Designing a minibinder against a Nevskiaceae DUF3293 protein

The binder covers a surface of the target, a DUF3293 domain-containing protein from Nevskiaceae, made of several strands, their adjoining loops and a helix. It is a 67-residue minibinder that lays two helices across this mix of aromatic, aliphatic and charged side chains.

Target sequence: MWTSLETAFRTARYYIDCGERAVERRIGIVDPKADAALRRAGCRRSWAVITPCNPGCRRLRDAENAQRLRRLYSELARRGYCHRPAFNCAADGSWPEPGVCLFDIEHRTVVQLARRFRQLAYVAGRLGSAPALYWTQAWWIARPSSAHQDAALINT

Starting binder: MTKEERKKKALEDFVSFLDRNLRLFLLFAQNVEEKGIDDEFAKAVLRSFLSLFKEEFKEFLKELKED

Computed backbone of the complex, before any changes:
């Protein structure tokens, strides 16, 4: 079960609308073209993809997920965060989840926002580095130990 | 909030939802056009976006009908 959940997150596909085109990001893969597109879209140092959909990895009805998206959009507007539309799904296209890509927001703030929407994890990266998986609460993560989650993201 | 302000906000919310998500939808629609209708990955993604657009449109229509 826990290995299956971590595998699902690590093999998921993450898409970010960078203006002229969307870019796909994958955990563990450096992509200079995607980094350039993110930079042109306004990202200076780091980015994070979050979704308000399907809290706790429990599939909600589309109406409920749409309502959660409206809440996220309102929260981002209220806070004035720089962001772009984003989307993630499983490798086969199942579990599609719209969300946003935040630009240049501190890790602590991203974690707080993801927790507000009861998300188990999010994906983030620094420009020039491979994206990594970040768990929002360590105590309920069965075992996956991602040695690069908090400090490594900021320092890589 | 007045009735007119509420309806204006509902329209703005619907347009904002489209603006945020329509481009990603169109990028996946291009994938179906390029790879053909049998691309199960792109079709699954398109269905999700269509469902969400429908829910947002229902909410917009609901706000227009409320007195």

Every structure and binding outcome here is computed, not measured. Each mutant is made from, and compared with, the best design so far, called the incumbent. Residues belong to the binder unless marked as the target's.

Phe17 rests on target Leu69 and Tyr73, Asn21 hydrogen-bonds to that tyrosine, and Val32 has no steady partner. How do Phe17 to Leu, Asn21 to Phe and Val32 to Gln change affinity? Prediction: They probably lower it. No reliable bound arrangement emerges, and the three effects cannot be separated.

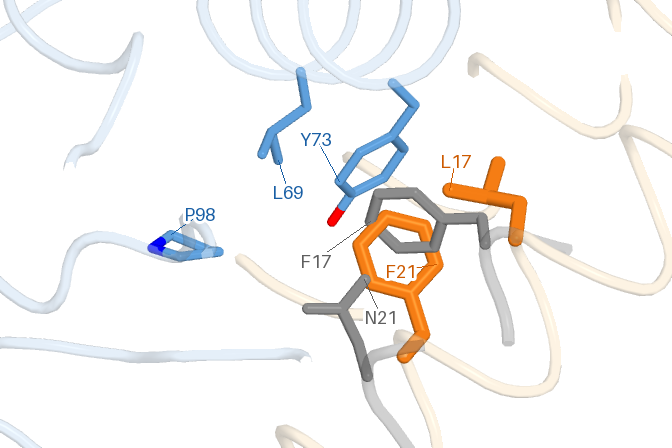
Phe17 to Leu and Asn21 to Phe, with old side chains gray, new ones orange, and target Leu69, Tyr73 and Pro98 blue. Dashes in these pictures mark polar contacts in a single prediction; the text goes by what most predictions agree on, which may be fewer bonds.

Asn31, in the first helix, makes no consistent target contact. How is binding affected by Asn31 to Lys? Prediction: Negatively. The binder's placement becomes uncertain, for reasons the contacts do not reveal.

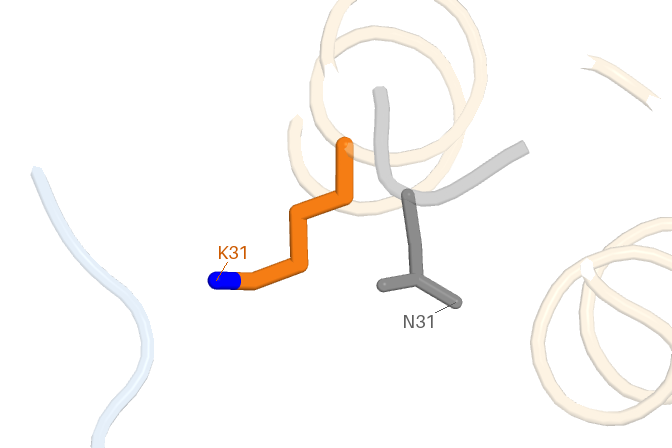
Asn31 to Lys, with no target residue close enough to draw.

Arg20 lies against target Tyr73 and His83, hydrogen-bonding to the latter. Does Arg20 to Met leave binding intact? Prediction: No, it impairs binding severely. No convincing complex forms, which suggests that methionine's nonpolar chain cannot replace arginine's charged, hydrogen-bonding tip.

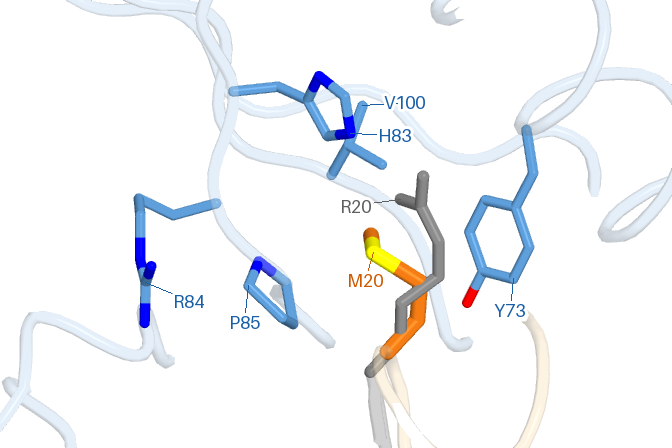
Arg20 to Met beside target Tyr73, His83 and Pro85.

While Arg20 holds target His83, Phe28 meets target Tyr15 and Phe87, and Glu55 meets target Asp62 and Ala63. How would binding shift with Arg20 to His, Phe28 to Leu and Glu55 to Met? Prediction: It would likely weaken. The docking is unreliable. Histidine may lack arginine's reach, though the other mutations could contribute.

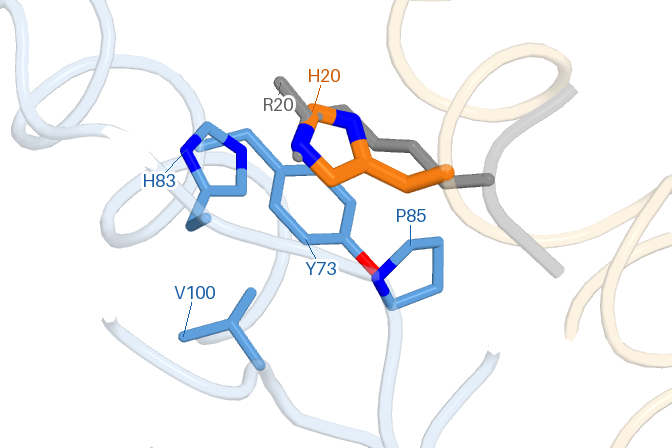
Arg20 to His near target Tyr73, His83 and Pro85.

Phe41, in the second helix, touches target Arg13, Tyr15, Cys89, Asp92 and Gly93. Gain, loss or no change from Phe41 to Ile? Prediction: No real change. Isoleucine keeps only target Asp92 and Gly93, while Asn31 gains a hydrogen bond to the backbone of target Ala22. The ring seems dispensable, but the incumbent stays.

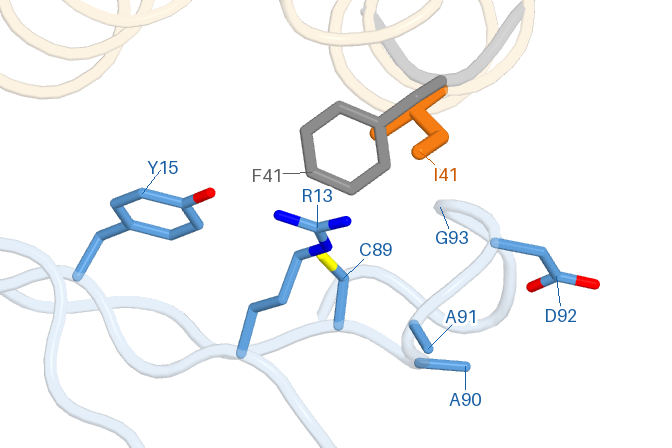
Phe41 to Ile among target Arg13, Tyr15, Asp92 and Gly93.

Leu24 sits on target strand residues Asp17, Pro85, Ala86 and Phe87. Phe49 also meets target Phe87, and Glu59 grazes target Arg70. How do Leu24 to Lys, Phe49 to Tyr and Glu59 to Asn change affinity? Prediction: They probably lower it sharply. The binder finds no dependable position. Burying lysine's charge on a largely nonpolar patch is a plausible cause, though it is not tested alone.

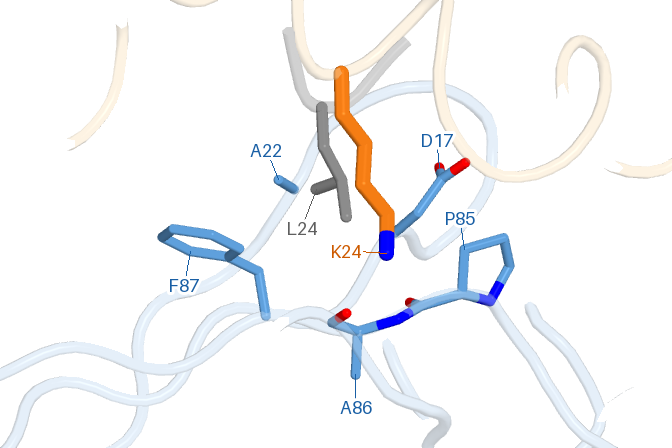
Leu24 to Lys, laid onto the earlier design's pose, with target Asp17, Pro85 and Phe87.

Between Phe49 and Glu59, Glu56 forms a salt bridge with target Arg70. How is binding affected by Phe49 to Tyr, Glu56 to Tyr and Glu59 to Leu? Prediction: Positively, and all three enter the new incumbent. Tyr49 reaches target Phe87 and Pro98, Tyr56 covers target Ala66 and Arg70, and Leu59 meets target Ala66 and Gln67. Asp13 now pairs with target Arg70. Broader nonpolar cover of the target helix may explain the gain.

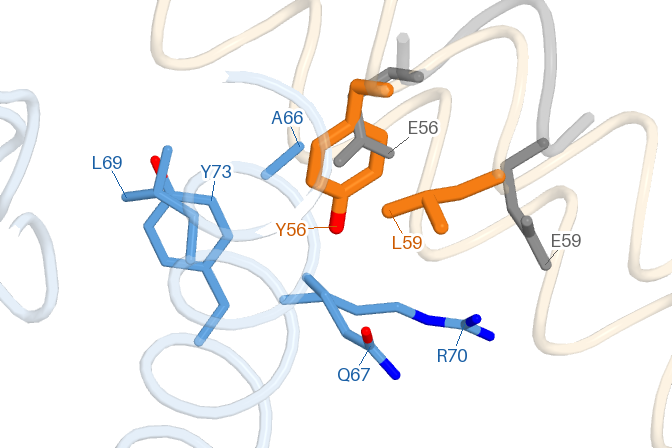
Glu56 to Tyr and Glu59 to Leu facing target Ala66, Gln67 and Arg70.

Asn21 bonds to target Tyr73, Phe41 lies between the target's strands and its Asp92 loop, and Tyr56 covers the target helix. Do Asn21 to Phe, Phe41 to Ile and Tyr56 to Glu leave binding intact? Prediction: No, they impair it greatly. Without a trustworthy complex, the blame cannot be divided among them.

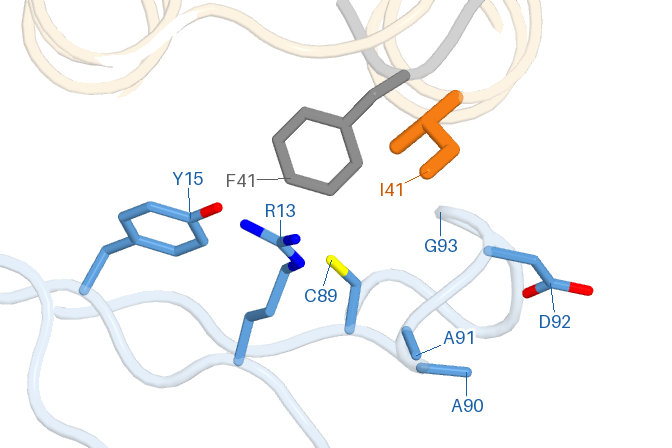
Phe41 to Ile near target Tyr15, Cys89 and Asp92.

Asn21's only steady contact is its hydrogen bond to target Tyr73. How would binding shift with Asn21 to Phe alone? Prediction: It would likely weaken greatly. No clear binding mode remains. A bulky ring cannot make that bond and may crowd the tyrosine, which could also account for the earlier losses involving this mutation.

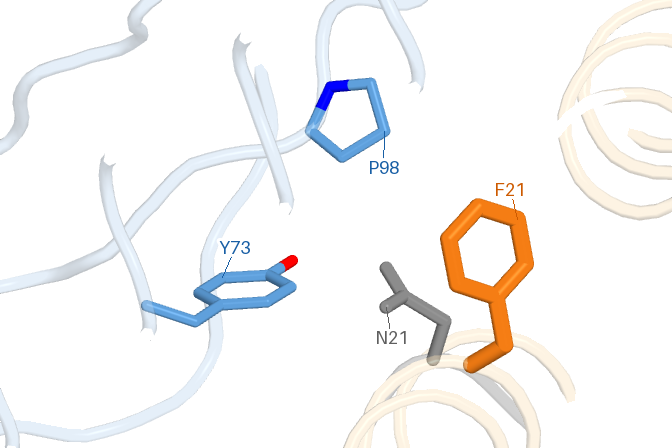
Asn21 to Phe beside target Tyr73 and Pro98.

Tyr49 lies on target Phe87 and Pro98. Gain, loss or no change from Tyr49 to Phe? Prediction: Essentially no change. The proline contact goes, the ring still meets target Phe87, and Phe17 picks up target Leu69. The hydroxyl apparently adds little, though the incumbent keeps it.

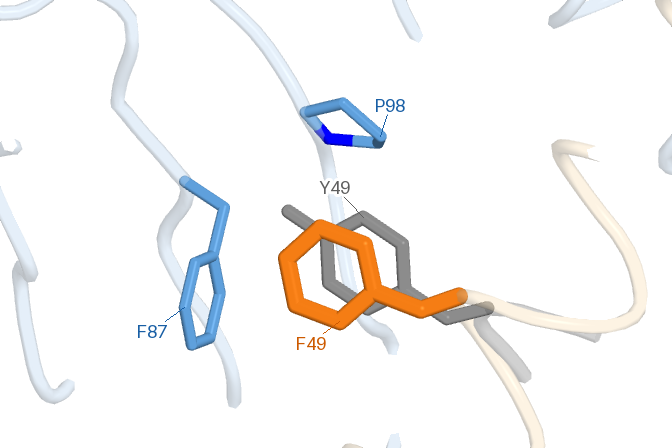
Tyr49 to Phe against target Phe87 and Pro98.

Tyr56 rests on target Ala66 and Arg70. How does Tyr56 to Glu change affinity? Prediction: It probably lowers it. Glutamate touches target Ala66 and restores its salt bridge to target Arg70, but Glu63 loses its own bridge to that arginine. This site seems better served by a broad ring than by another acid.

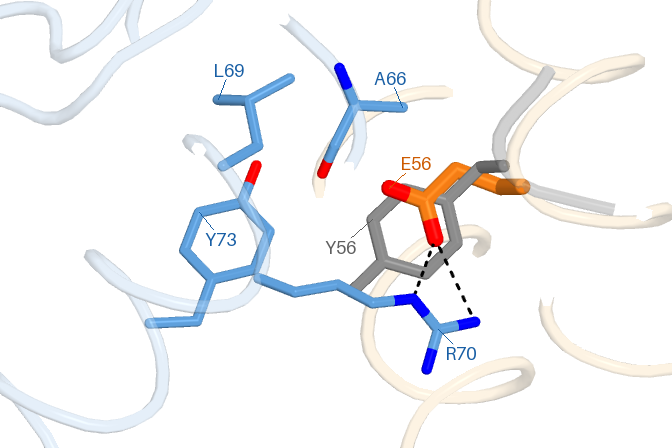
Tyr56 to Glu with target Ala66, Leu69 and Arg70.

Ala10 only brushes target Arg70. How is binding affected by Ala10 to Gln? Prediction: It isn't, really. Glutamine finds no lasting partner, suggesting a position outside the working interface. Alanine stays.

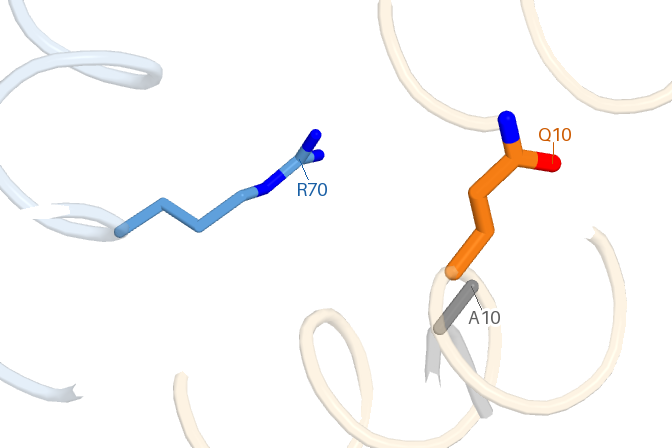
Ala10 to Gln near target Arg70.

Glu55 lies against Asp62 and Ala63 of the target helix. Does Glu55 to Met leave binding intact? Prediction: No, it impairs binding. Methionine keeps only target Asp62, Ser51 loses its hydrogen bond to that residue, and Phe28 leaves target Phe87. With Ser48 and Leu52 gaining target loop contacts, the binder may have shifted to a poorer seat.

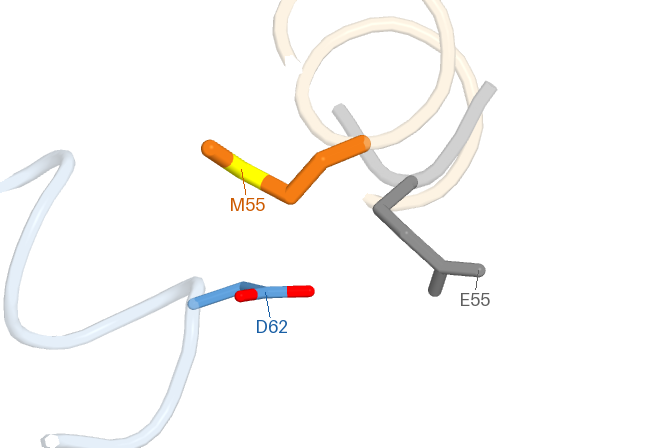
Glu55 to Met beside target Asp62, with the old binder laid onto the new pose.

Arg20 and Asn21 hydrogen-bond to target His83 and Tyr73 respectively, and Glu55 touches the target helix. How would binding shift with Arg20 to Lys, Asn21 to Phe and Glu55 to Gln? Prediction: It would likely weaken drastically. No credible complex appears. Phe21 could account for this by itself, so the two conservative mutations cannot be judged.

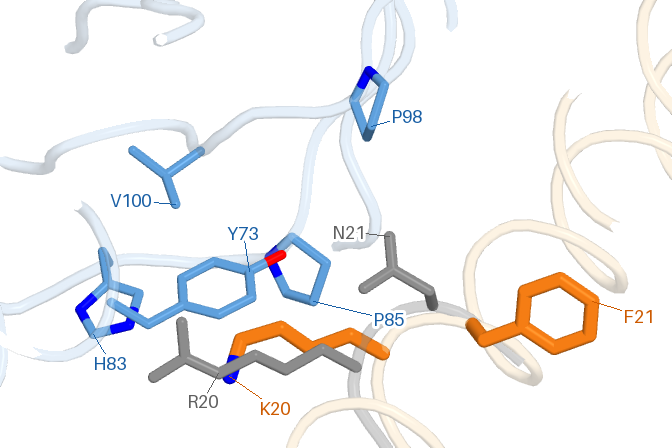
Arg20 to Lys and Asn21 to Phe near target Tyr73, His83 and Pro85.

Phe28 nestles against target Tyr15 and Phe87. Gain, loss or no change from Phe28 to Trp? Prediction: No appreciable change. Tryptophan keeps both partners, so this aromatic patch seems to accept a larger ring without rewarding it. Phe28 remains.

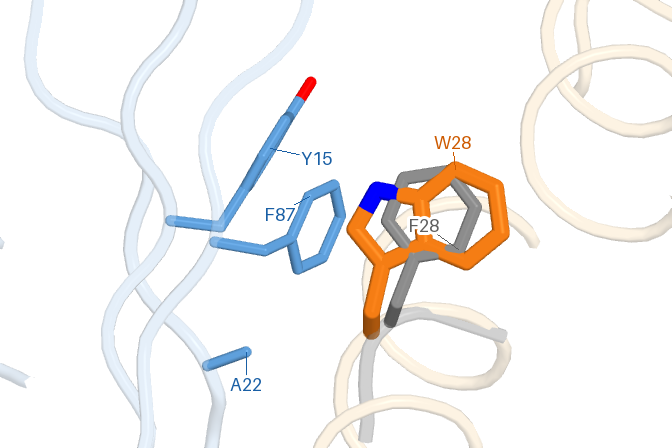
Phe28 to Trp with target Tyr15, Ala22 and Phe87.

Phe41 contacts target Arg13, Tyr15 and Cys89 on the strands and target Ala91, Asp92 and Gly93 in the loop. How does Phe41 to Met change affinity? Prediction: It probably raises it, and Met41 joins the incumbent. Methionine touches target Arg13, Asp92 and Gly93, while Leu59 gains target Arg70. A flexible, unbranched chain may settle here more easily than a rigid ring or branched isoleucine.

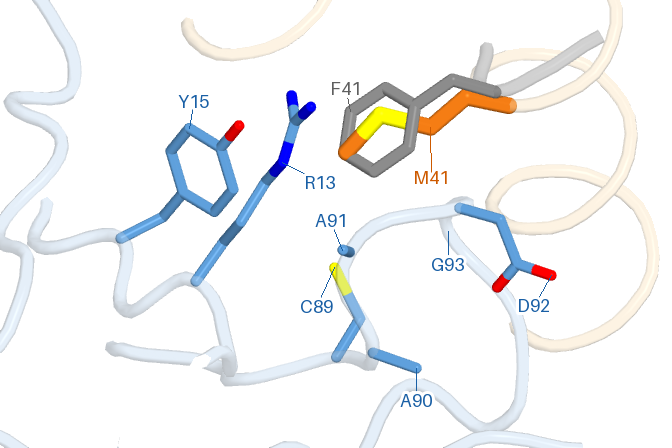
Phe41 to Met among target Arg13, Tyr15, Asp92 and Gly93.

Ala44 scarcely reaches target Gly93 and Pro96. How is binding affected by Ala44 to Ile? Prediction: Positively, so Ile44 is carried forward. It presses against target Gly93 and Ser94, and Ile37, in the binder's loop, gains target Tyr15. The larger side chain probably fills space that alanine leaves open.

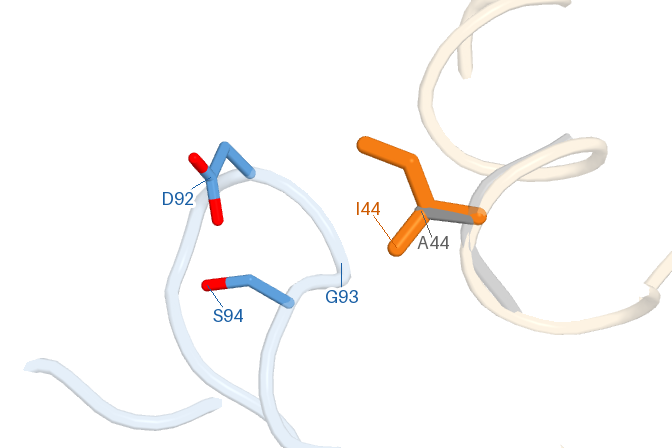
Ala44 to Ile beside target Asp92, Gly93 and Ser94.

Asn31 now skims target Arg21 and Ala22. Does Asn31 to Lys leave binding intact in this setting? Prediction: No, it impairs binding severely. Lysine touches target Ala22, and Asp13 loses target Arg70. These small changes hardly explain the loss, although a positive charge near target Arg21 may be unfavorable.

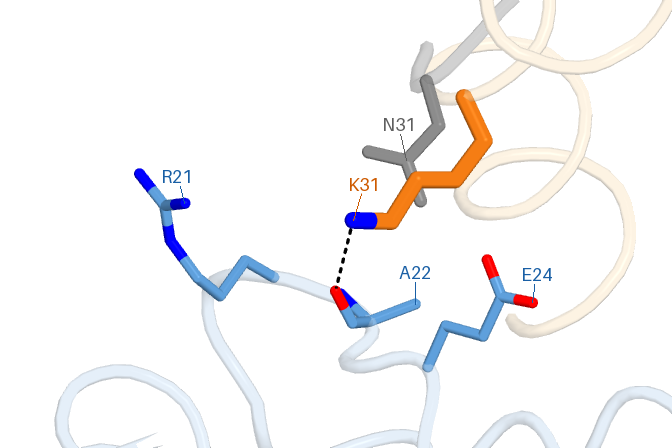
Asn31 to Lys near target Arg21, Ala22 and Glu24.

Met41 now touches target Arg13, Tyr15, Asp92 and Gly93. How would binding shift with Met41 to Phe? Prediction: It would likely weaken greatly. The ring adds target Cys89 and Ala91, but Ile37 loses target Tyr15. Phenylalanine may fit poorly alongside Ile44, and touching more of the target need not mean fitting it better.

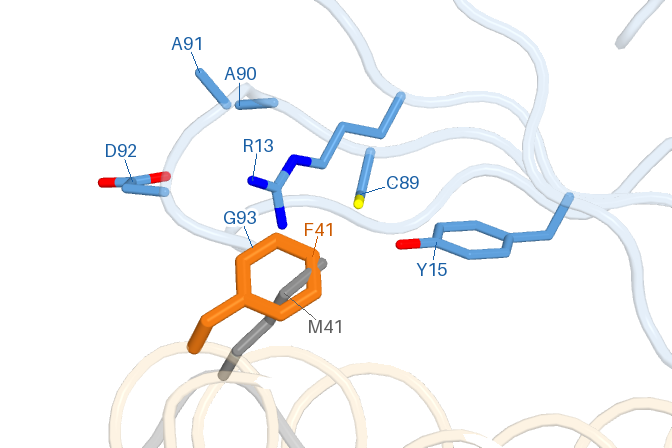
Met41 to Phe among target Arg13, Tyr15, Cys89 and Ala91.

The best design overall carries Phe41 to Met, Ala44 to Ile, Phe49 to Tyr, Glu56 to Tyr and Glu59 to Leu, all in the second helix. It is predicted to bind far better than the start, with a confidently modelled interface.

Final binder: MTKEERKKKALEDFVSFLDRNLRLFLLFAQNVEEKGIDDEMAKIVLRSYLSLFKEYFKLFLKELKED

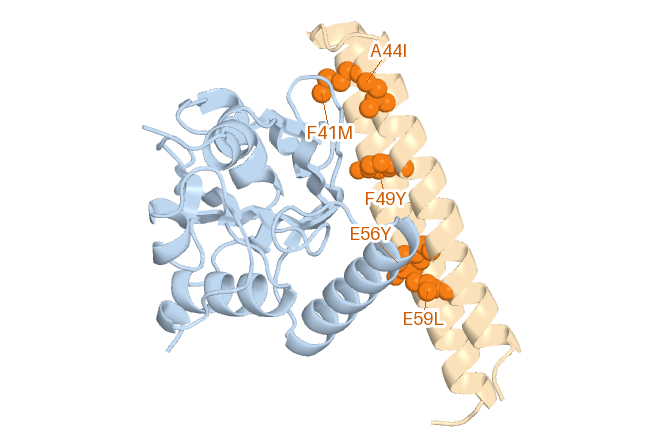
The final complex, with the target pale blue, the binder pale orange and side chains that differ from the start as orange spheres.

In the first helix, the predictions favor keeping Arg20 and Asn21 as hydrogen-bonding partners for target His83 and Tyr73. Over the strands around target Phe87, they accept Phe or Trp at 28 and Phe or Tyr at 49, and probably need a nonpolar residue such as Leu24. At the target loop around Gly93, they favor flexible Met41 and the added bulk of Ile44. Along the target helix, they favor Glu55 and aromatic Tyr56, accompanied by Leu59, whose own contribution is never isolated.

The predictions argue against Met at 20 or 55, Phe at 21, Lys at 31, and a return to Phe41 or Glu56. Overall, they favor a binder that preserves its polar anchors while fitting nonpolar side chains to the target's loop and helix.